Shaping a minibinder for a MoaD/ThiS family protein

A phenylalanine stands on a strand of the target, a MoaD/ThiS family protein from Verrucomicrobiales. With a second phenylalanine and a methionine it makes a hydrophobic patch, bordered by polar and charged residues. A minibinder of 71 residues meets this site mainly through its second and third helices. All structures and outcomes here are computed, and none has been measured.

The target sequence is: MPTIAFSKNIRTHVDVDRTAVAGKTVREALDSVLETQPKLGSYLLDDAGGVRKHVAIFINGESIRDREKLSDAVAESDEIFVMQALSGG

The starting binder is: PVQEQVERLKELIREGNPAAAREALRLREYFMSVMRNYPDDEEIMDNVEEALQVLLEAQPFMDFAVEVANQ

Modelled complex:
């Protein structure tokens, strides 16, 4: 199963640890986490369901391509990392 | 030595220097290895997070360089 982890900044606001997730796309992987931590949704996603501008998602260190639909493919051994850029710099 | 490379990448990005692409690719490779090998080390992961912030800013340079190289 792929794993998802969150940056220290996000974990300061929502208690979420690195975990294995289900799914074959970034969307599905995030939905898996949101089932147990729905508070993350307002933190990570905009009203249209895409990822907020100040949120970055990486698969094996490479930024995802589809920030709106989150359709990037996730393989079984992939490591997803979600982080929040510092607002205001 | 890694912190110095991150700071250099920051400077290259601020300058709009195309060398930022090459430096960013090297740092990405390194930090992927580090994340894979030391995922529970908080100090190491703090450094990884800082580096990923800079790599996010470098992404357009990396994308453009790949396009030019493939011409």
């Amino acid at each position: 199963m792929p794993t998802i982890a969150f940056s220290k900044n996000i974990r300061t606001h929502v208690d979420v640890d690195r975990t294995a997730v289900a799914g074959k796309t970034v969307r599905e992987a995030l939905d898996s986490v949101l089932e147990t931590q729905p508070k993350l949704g307002s933190y990570l996603l905009d009203d249209a369901g895409g990822v907020r501008k100040h949120v970055a998602i990486f698969i094996n260190g490479e930024s995802i391509r589809d920030r709106e639909k989150l359709s990037d493919a996730v393989a079984e051994s992939d490591e997803i990392f979600v982080m929040q850029a510092l607002s205001g710099g | 030595p890694v912190q110095e490379q991150v700071e250099r990448l920051k400077e290259l990005i601020r300058e709009g220097n195309p060398a930022a692409a090459r430096e960013a690719l090297r740092l990405r490779e390194y930090f992927m290895s580090v994340m894979r090998n030391y995922p529970d080390d908080e100090e190491i992961m703090d450094n990884v997070e800082e580096a990923l912030q800079v790599l996010l800013e470098a992404q357009p340079f990396m994308d453009f360089a790949v396009e030019v190289a493939n011409q």

At the start, helix 3 of the binder lays L52 against the patch, target F58, F81 and M83, with binder E49, Q53 and L56 nearby. Helix 2 faces the target loop around N60 and G61. Each mutant is made from the best binder so far, called the working design, and compared with it. Mutations always refer to the binder.

Do M32Y and L52A make binding tighter, looser or the same? About the same, by prediction, so neither is kept. On helix 2, the tyrosine retains methionine's contact with target N60 and trades G61 for E79. On helix 3, alanine still touches target F58 and F81 but no longer reaches M83. Binder R28 gains a salt bridge to target E62, and binder F31 meets target G61 and F81. These gains may offset the smaller side chain's loss.

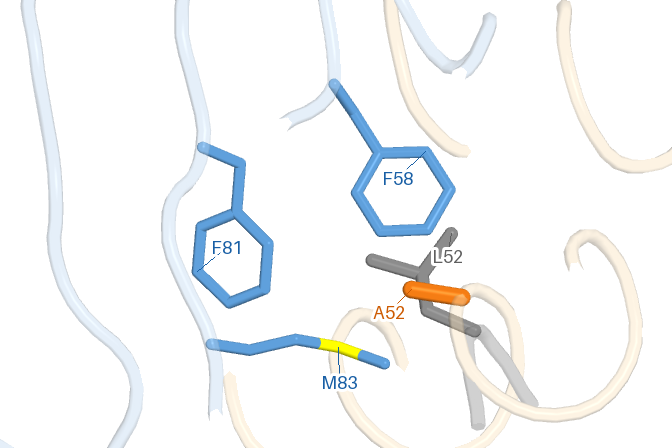
L52A beside target F58, F81 and M83, with the old side chain in gray, the new one in orange and target residues in blue. In every panel, a dashed line is a polar contact in that particular model; only those that persist from model to model count as bonds in the text.

Are R36G and Q53L likely to improve, impair or maintain binding? They likely impair it greatly, and are dropped. Binder R36 on helix 2 only grazes target E79, while Q53 lies against target M83 and A85 and hydrogen-bonds to the Q84 backbone. The mutant cannot be placed reliably on the target. Leucine's side chain cannot make that bond, and glycine tends to destabilize helices, so either could be responsible.

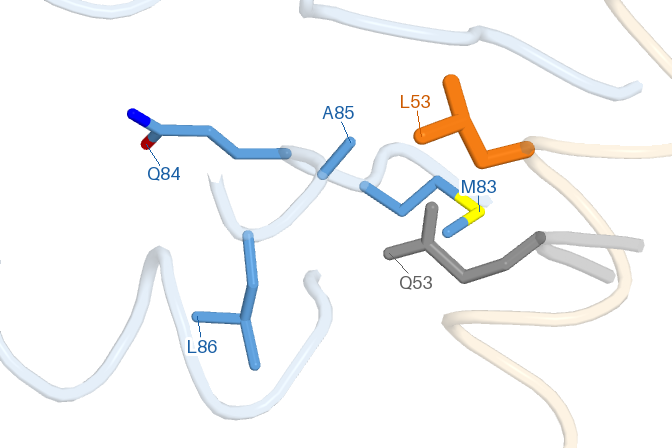
Q53L beside target M83, Q84, A85 and L86.

How does the mutant with Q53D and L55M bind compared with the working design? It is predicted to bind far more weakly and is set aside. Its position on the target is uncertain. Aspartate is shorter than glutamine and lacks its hydrogen-bond donor, which may spoil the fit at target M83 to A85. Binder L55, also on helix 3, has no consistent target contact, but its replacement could matter too.

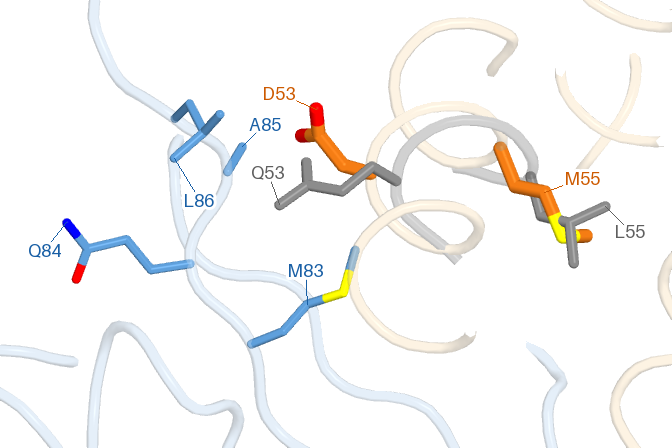
Q53D and L55M, overlaid on the earlier design's pose, with target M83, Q84, A85 and L86.

Is the effect of R28I and P39F on affinity enhancing, neutral or detrimental? Detrimental in the model, so the working design stands. Binder R28 on helix 2 rests on target G61, and P39, in a binder loop, rests on target R18. No dependable complex emerges for the mutant. Isoleucine may suit the polar target loop poorly, or the binder loop may need proline's rigidity.

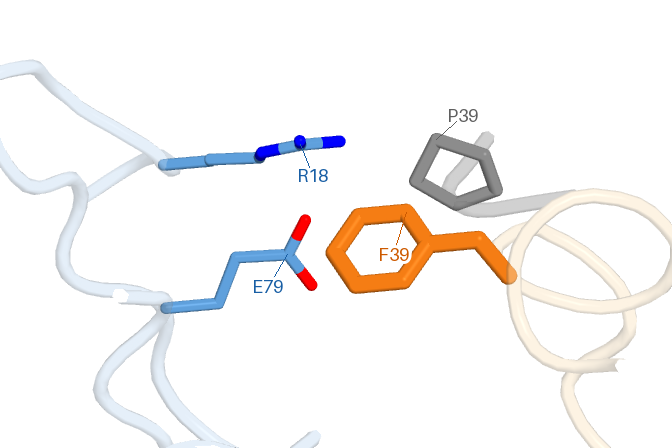
P39F, overlaid on the earlier design's pose, with target R18 and E79.

What is the verdict on S33D: tighter, looser or the same? Tighter, by prediction, and S33D joins the working design. Neither serine nor aspartate at this helix 2 position keeps a contact with the target. Elsewhere, binder R28 gains a salt bridge to target E62 and binder F31 settles against target N60 and G61, while binder E49 stops packing against target K8. The benefit seems indirect, and the contacts do not show how aspartate brings it about.

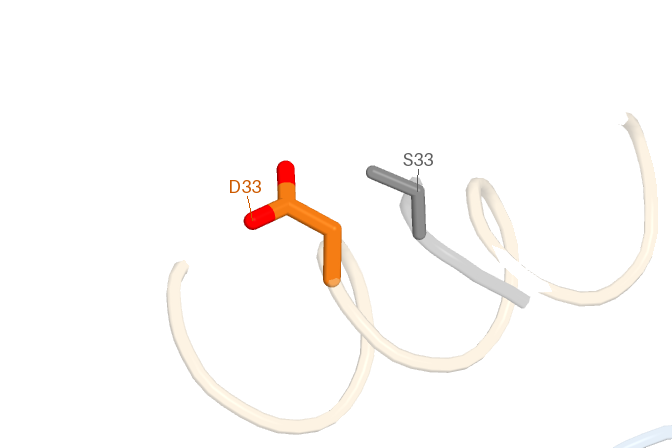
S33D, with no target residue close enough to be drawn.

Should L52R and D63F improve, impair or maintain binding? They are expected to impair it severely and are discarded. Binder L52 sits on target F58, F81 and M83, whereas D63, farther along helix 3, only brushes target R65. The mutant finds no convincing placement. Forcing a charge into the hydrophobic patch is the likelier cause, though the pair does not isolate it.

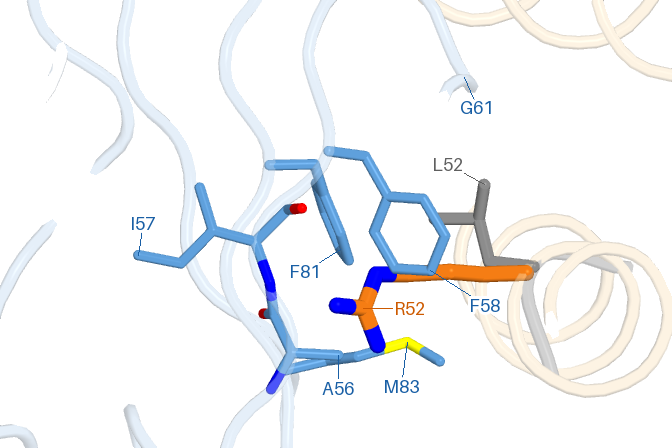
L52R, overlaid on the earlier design's pose, with target residues including F58, F81 and M83.

How does binding with L52K alone compare with the working design? It is predicted to be far weaker, and leucine stays. Leucine's packing against target F58, F81 and M83 gives way to a complex too uncertain to read. Here the loss belongs to position 52. Lysine's charged tip would probably have to shed water in a patch that offers no opposite charge in return.

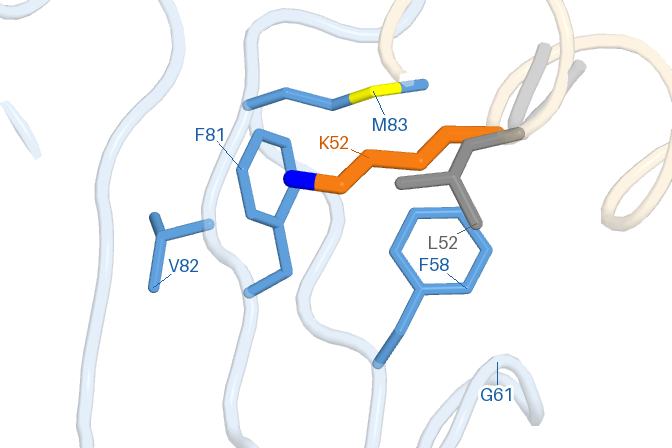
L52K, overlaid on the earlier design's pose, with target F58, G61, F81, V82 and M83.

Are R28K and E49N enhancing, neutral or detrimental? Strongly detrimental to computed affinity, so neither is retained. Binder R28 lies along target N60, G61 and E62, forming a salt bridge with the last. Binder E49 touches target S7 and F81 and hydrogen-bonds to the K8 backbone. The mutant's contacts are unresolved. Lysine keeps the charge but lacks arginine's broad hydrogen-bonding group, and asparagine is shorter than glutamate and neutral; either difference could matter.

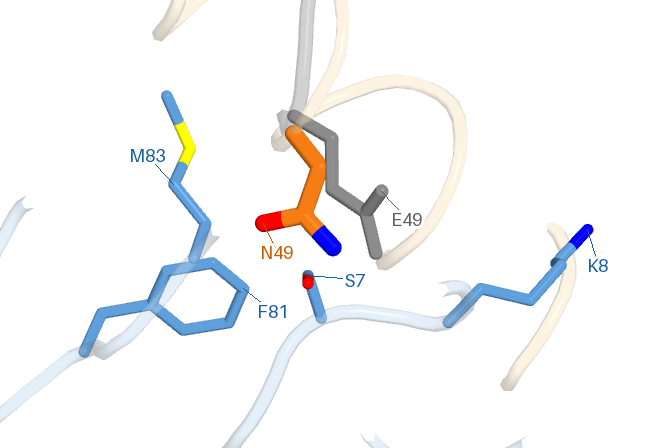
E49N, overlaid on the earlier design's pose, with target S7, K8, F81 and M83.

Is binding tighter, looser or the same with R28I and P39S? Much looser, by prediction, and the pair is dropped. The model settles on no clear arrangement. Isoleucine cannot replace arginine's salt bridge to target E62, and serine may loosen the binder loop where proline meets target R18. As before, the two positions change together, so their shares are unknown.

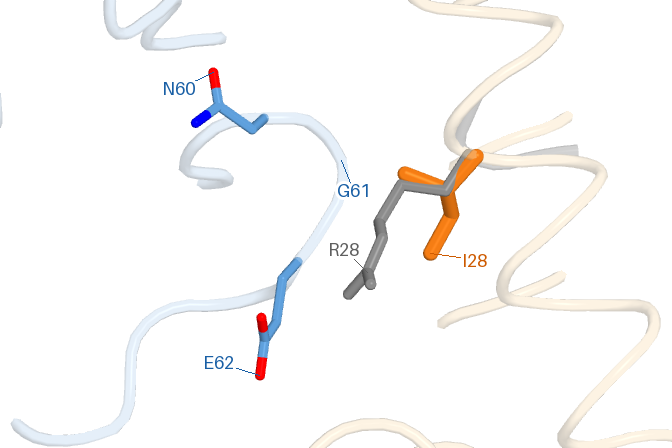
R28I, overlaid on the earlier design's pose, with target N60, G61 and E62.

Would L52I and L56V improve, impair or maintain binding? They are expected to impair it greatly, so both leucines remain. Binder L52 covers target F58, F81 and M83, and binder L56, a helical turn away, meets target A56, F58 and A85. Although still hydrophobic, the mutant has no reliable docking position. Isoleucine and valine branch close to the backbone and favor helices less than leucine, suggesting that shape matters as well as greasiness.

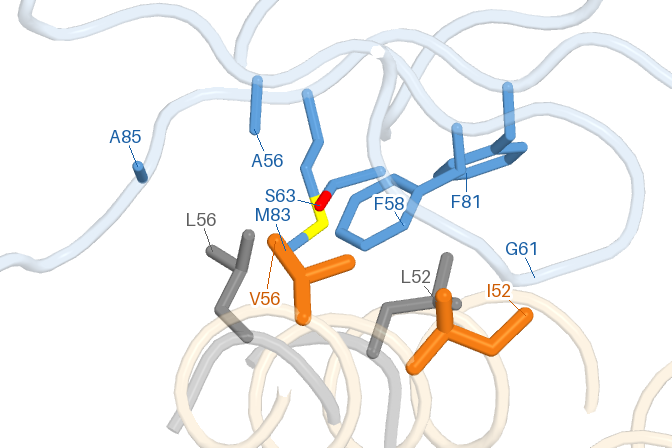
L52I and L56V, overlaid on the earlier design's pose, with target residues including A56, F58, F81 and M83.

How does the mutant with F31Y and V66R bind relative to the working design? It is predicted to bind more tightly, and both mutations are carried forward. On helix 2, tyrosine keeps phenylalanine's contacts with target N60 and G61 but gives up F81. On helix 3, where valine has no lasting contact, arginine forms a salt bridge with target E62, despite the like charge of target R65 nearby. Binder R28 also gains a hydrogen bond to the target N60 backbone. The new charge pair plausibly helps, but neither mutation is tested alone.

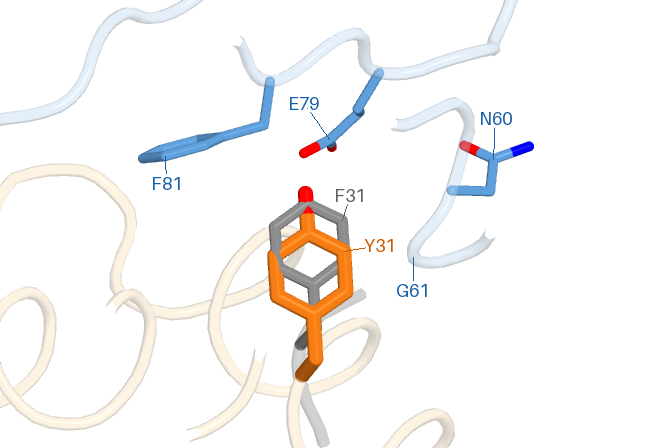
F31Y beside target N60, G61, E79 and F81.

Does L56A count as enhancing, neutral or detrimental? Detrimental to predicted affinity, and it is not kept. Alanine touches target F58 as leucine does, but presumably covers less of the ring. Helix 2 contacts also rearrange: binder M35 moves from target E79 to F81, binder M32 gains target G61, and binder R36 pairs with target E79. Meanwhile binder R28 loses its bond to the target N60 backbone, and binder Y31 leaves target G61.

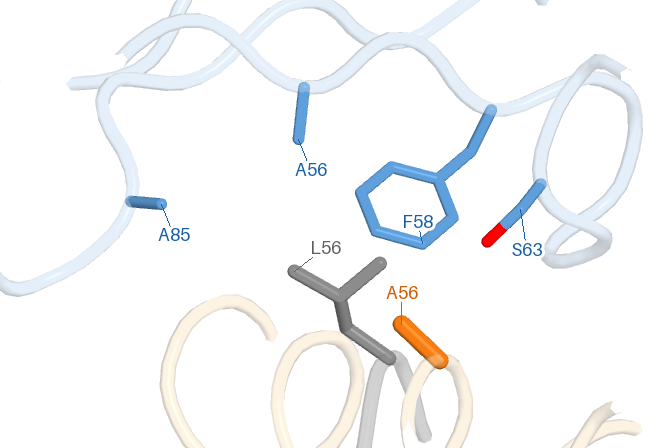
L56A beside target A56, F58, S63 and A85.

Do D40E and R66D leave binding tighter, looser or the same? Looser in the model, so the working design is unchanged. Binder loop residue D40 just skims target R18, and glutamate there holds no regular contact. At position 66, the salt bridge to target E62 gives way to a negative charge close to that same glutamate. This repulsion is the more natural explanation, although D40E may contribute.

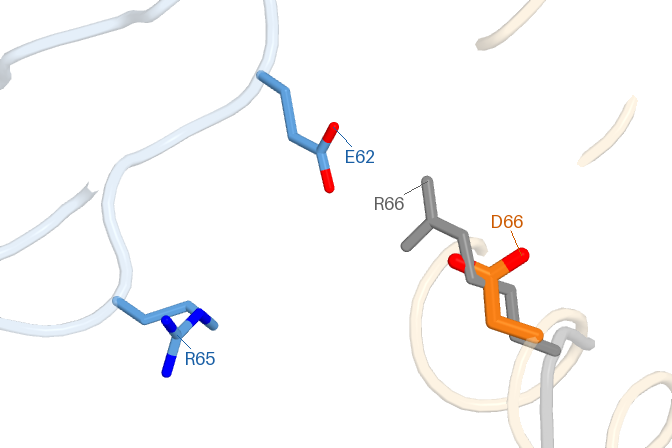
R66D beside target E62 and R65.

Are P39V and L52Y likely to improve, impair or maintain binding? They likely impair it severely and are left behind. Proline's contact with target R18 and leucine's with target F58, F81 and M83 have no trustworthy counterparts in the mutant. Tyrosine may be too bulky for leucine's place, and it brings a hydroxyl to a nonpolar surface. The altered loop could add to the loss.

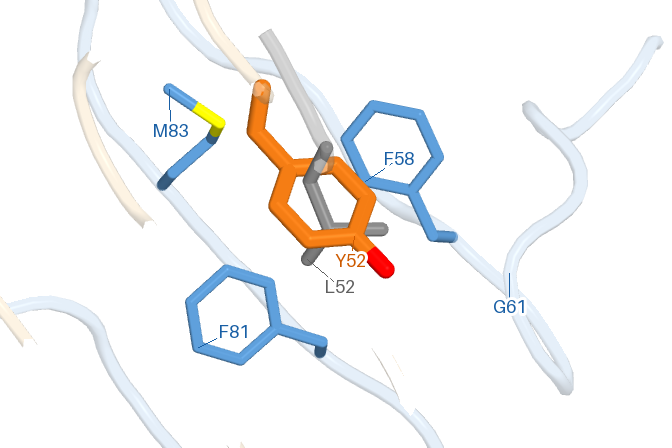
L52Y beside target F58, G61, F81 and M83.

How does the M32F mutant compare with the working design? It is predicted to bind far more weakly, so methionine stays. Methionine touches target N60, whereas phenylalanine lies against target F58, G61 and F81, and the binder shifts. Binder R28 trades its hydrogen bond to the target N60 backbone for bonds to target S63 and the G61 backbone, and binder Y31 loses target G61. The rigid ring may push the binder out of a better fit. Tyrosine is tolerated here alongside L52A, perhaps because alanine makes room or because tyrosine points toward target E79.

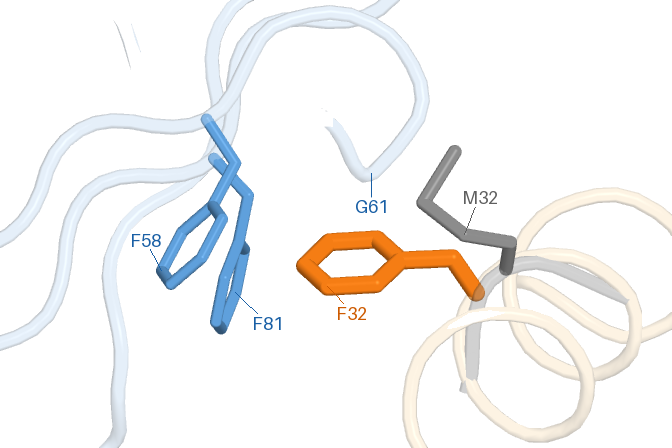
M32F, with the old binder overlaid on the new pose, beside target F58, G61 and F81.

Is the effect of Y31L and L55A enhancing, neutral or detrimental? Strongly detrimental, as computed, and both are discarded. Binder Y31 rests on target N60 and G61, while binder L55 has only a glancing contact with G61. The mutant cannot be positioned with confidence. Glycine leaves its backbone open to a flat ring, so losing the aromatic side chain may be costly, though trimming L55 could also remove support.

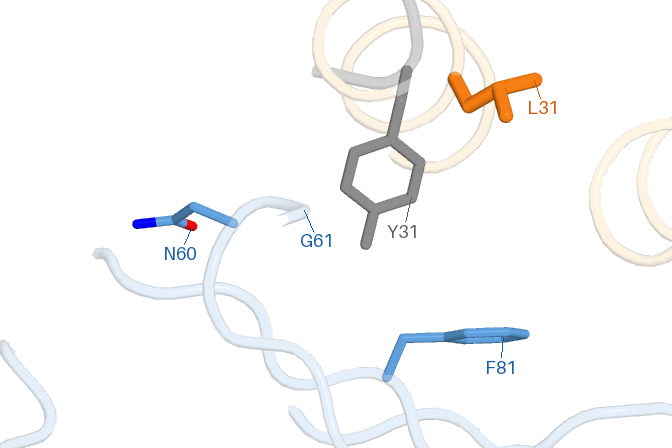
Y31L beside target N60, G61 and F81.

What is the verdict on P1D and Y30W: tighter, looser or the same? Much tighter, by prediction, and both enter the working design. Neither position, at the binder's amino terminus or on helix 2, holds a target contact before or after. Binder M35 gains target F81, while binder Q53 loses target M83 and its bond to the Q84 backbone. These contacts do not explain so large a gain; an effect on the binder's own fold is possible.

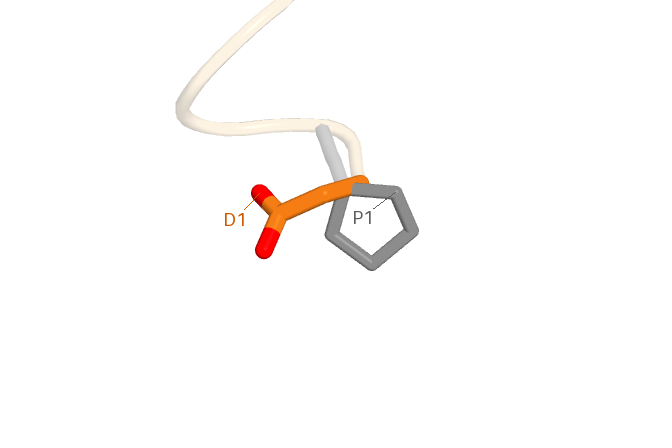
P1D, with no target residue near enough to be drawn.

Should L52D and L56A improve, impair or maintain binding? They are expected to impair it greatly and are dropped. Both leucines lie against target F58, with L52 also reaching target F81 and M83, and the mutant has no dependable placement. Aspartate probably pays heavily for bringing charge to the patch, and L56A already weakens predicted binding on its own in an earlier design.

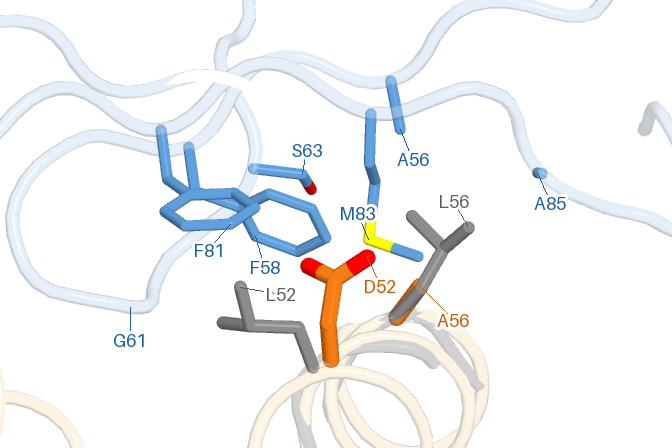
L52D and L56A, overlaid on the earlier design's pose, with target residues including F58, F81 and M83.

How does the mutant with R28L and E49T bind compared with the working design? Far more weakly, by prediction, so it is not kept. Binder R28 touches target G61 and bonds to the N60 backbone, while binder E49 touches target S7 and F81 and bonds to the K8 backbone. Where the mutant would sit is unclear. Leucine has no polar tip and threonine is probably too short, so both bonds may be lost.

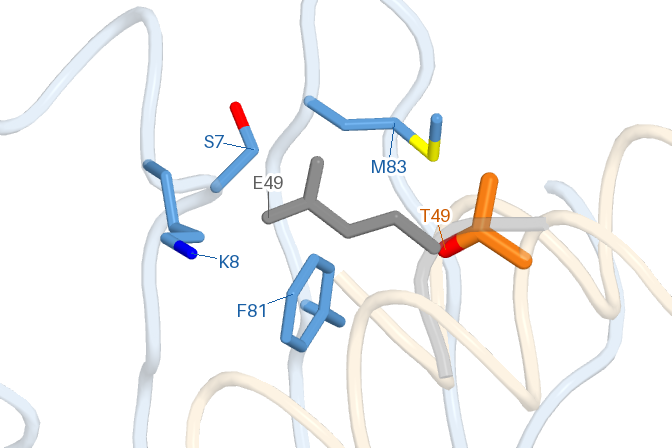
E49T, overlaid on the earlier design's pose, with target S7, K8, F81 and M83.

The best design overall carries P1D, Y30W, F31Y, S33D and V66R. It is predicted to bind far better than the start, with a confidently modelled interface.

Its sequence is: DVQEQVERLKELIREGNPAAAREALRLREWYMDVMRNYPDDEEIMDNVEEALQVLLEAQPFMDFAREVANQ

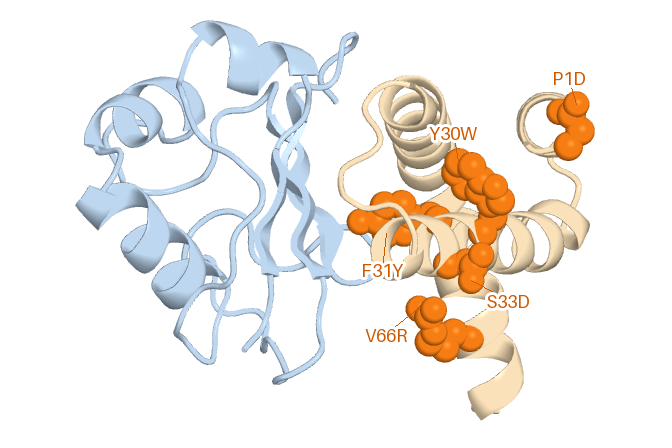
The whole final complex, with the target in pale blue, the binder in pale orange and side chains that differ from the start as orange spheres.

What does this target want from a binder? At the center, the predictions favor leucine at binder position 52, over target F58, F81 and M83, and another at 56 against F58. Binder M35, M45 and V48 add nonpolar packing around target F81. Along the target's N60 and G61 loop, they favor an aromatic ring at binder position 31 and a flexible methionine at 32.

Around the rim, the favored design uses long polar side chains and opposite charges. Binder R28 and E49 bond to the target backbone, while binder E42, D46 and R66 pair with target R11, K8 and E62, respectively. Binder P39 rests on target R18, and binder Q59 bonds to the target S63 backbone. Binder D33 and the combination of D1 and W30 are favored without directly holding the target.

The predictions argue against lysine at binder position 52, alanine at 56 and phenylalanine at 32, each tested alone. On the less direct evidence of paired mutations, they also discourage other charges, tyrosine or isoleucine at 52, a negative charge at 66, and replacing binder R28, P39, E49 or Q53.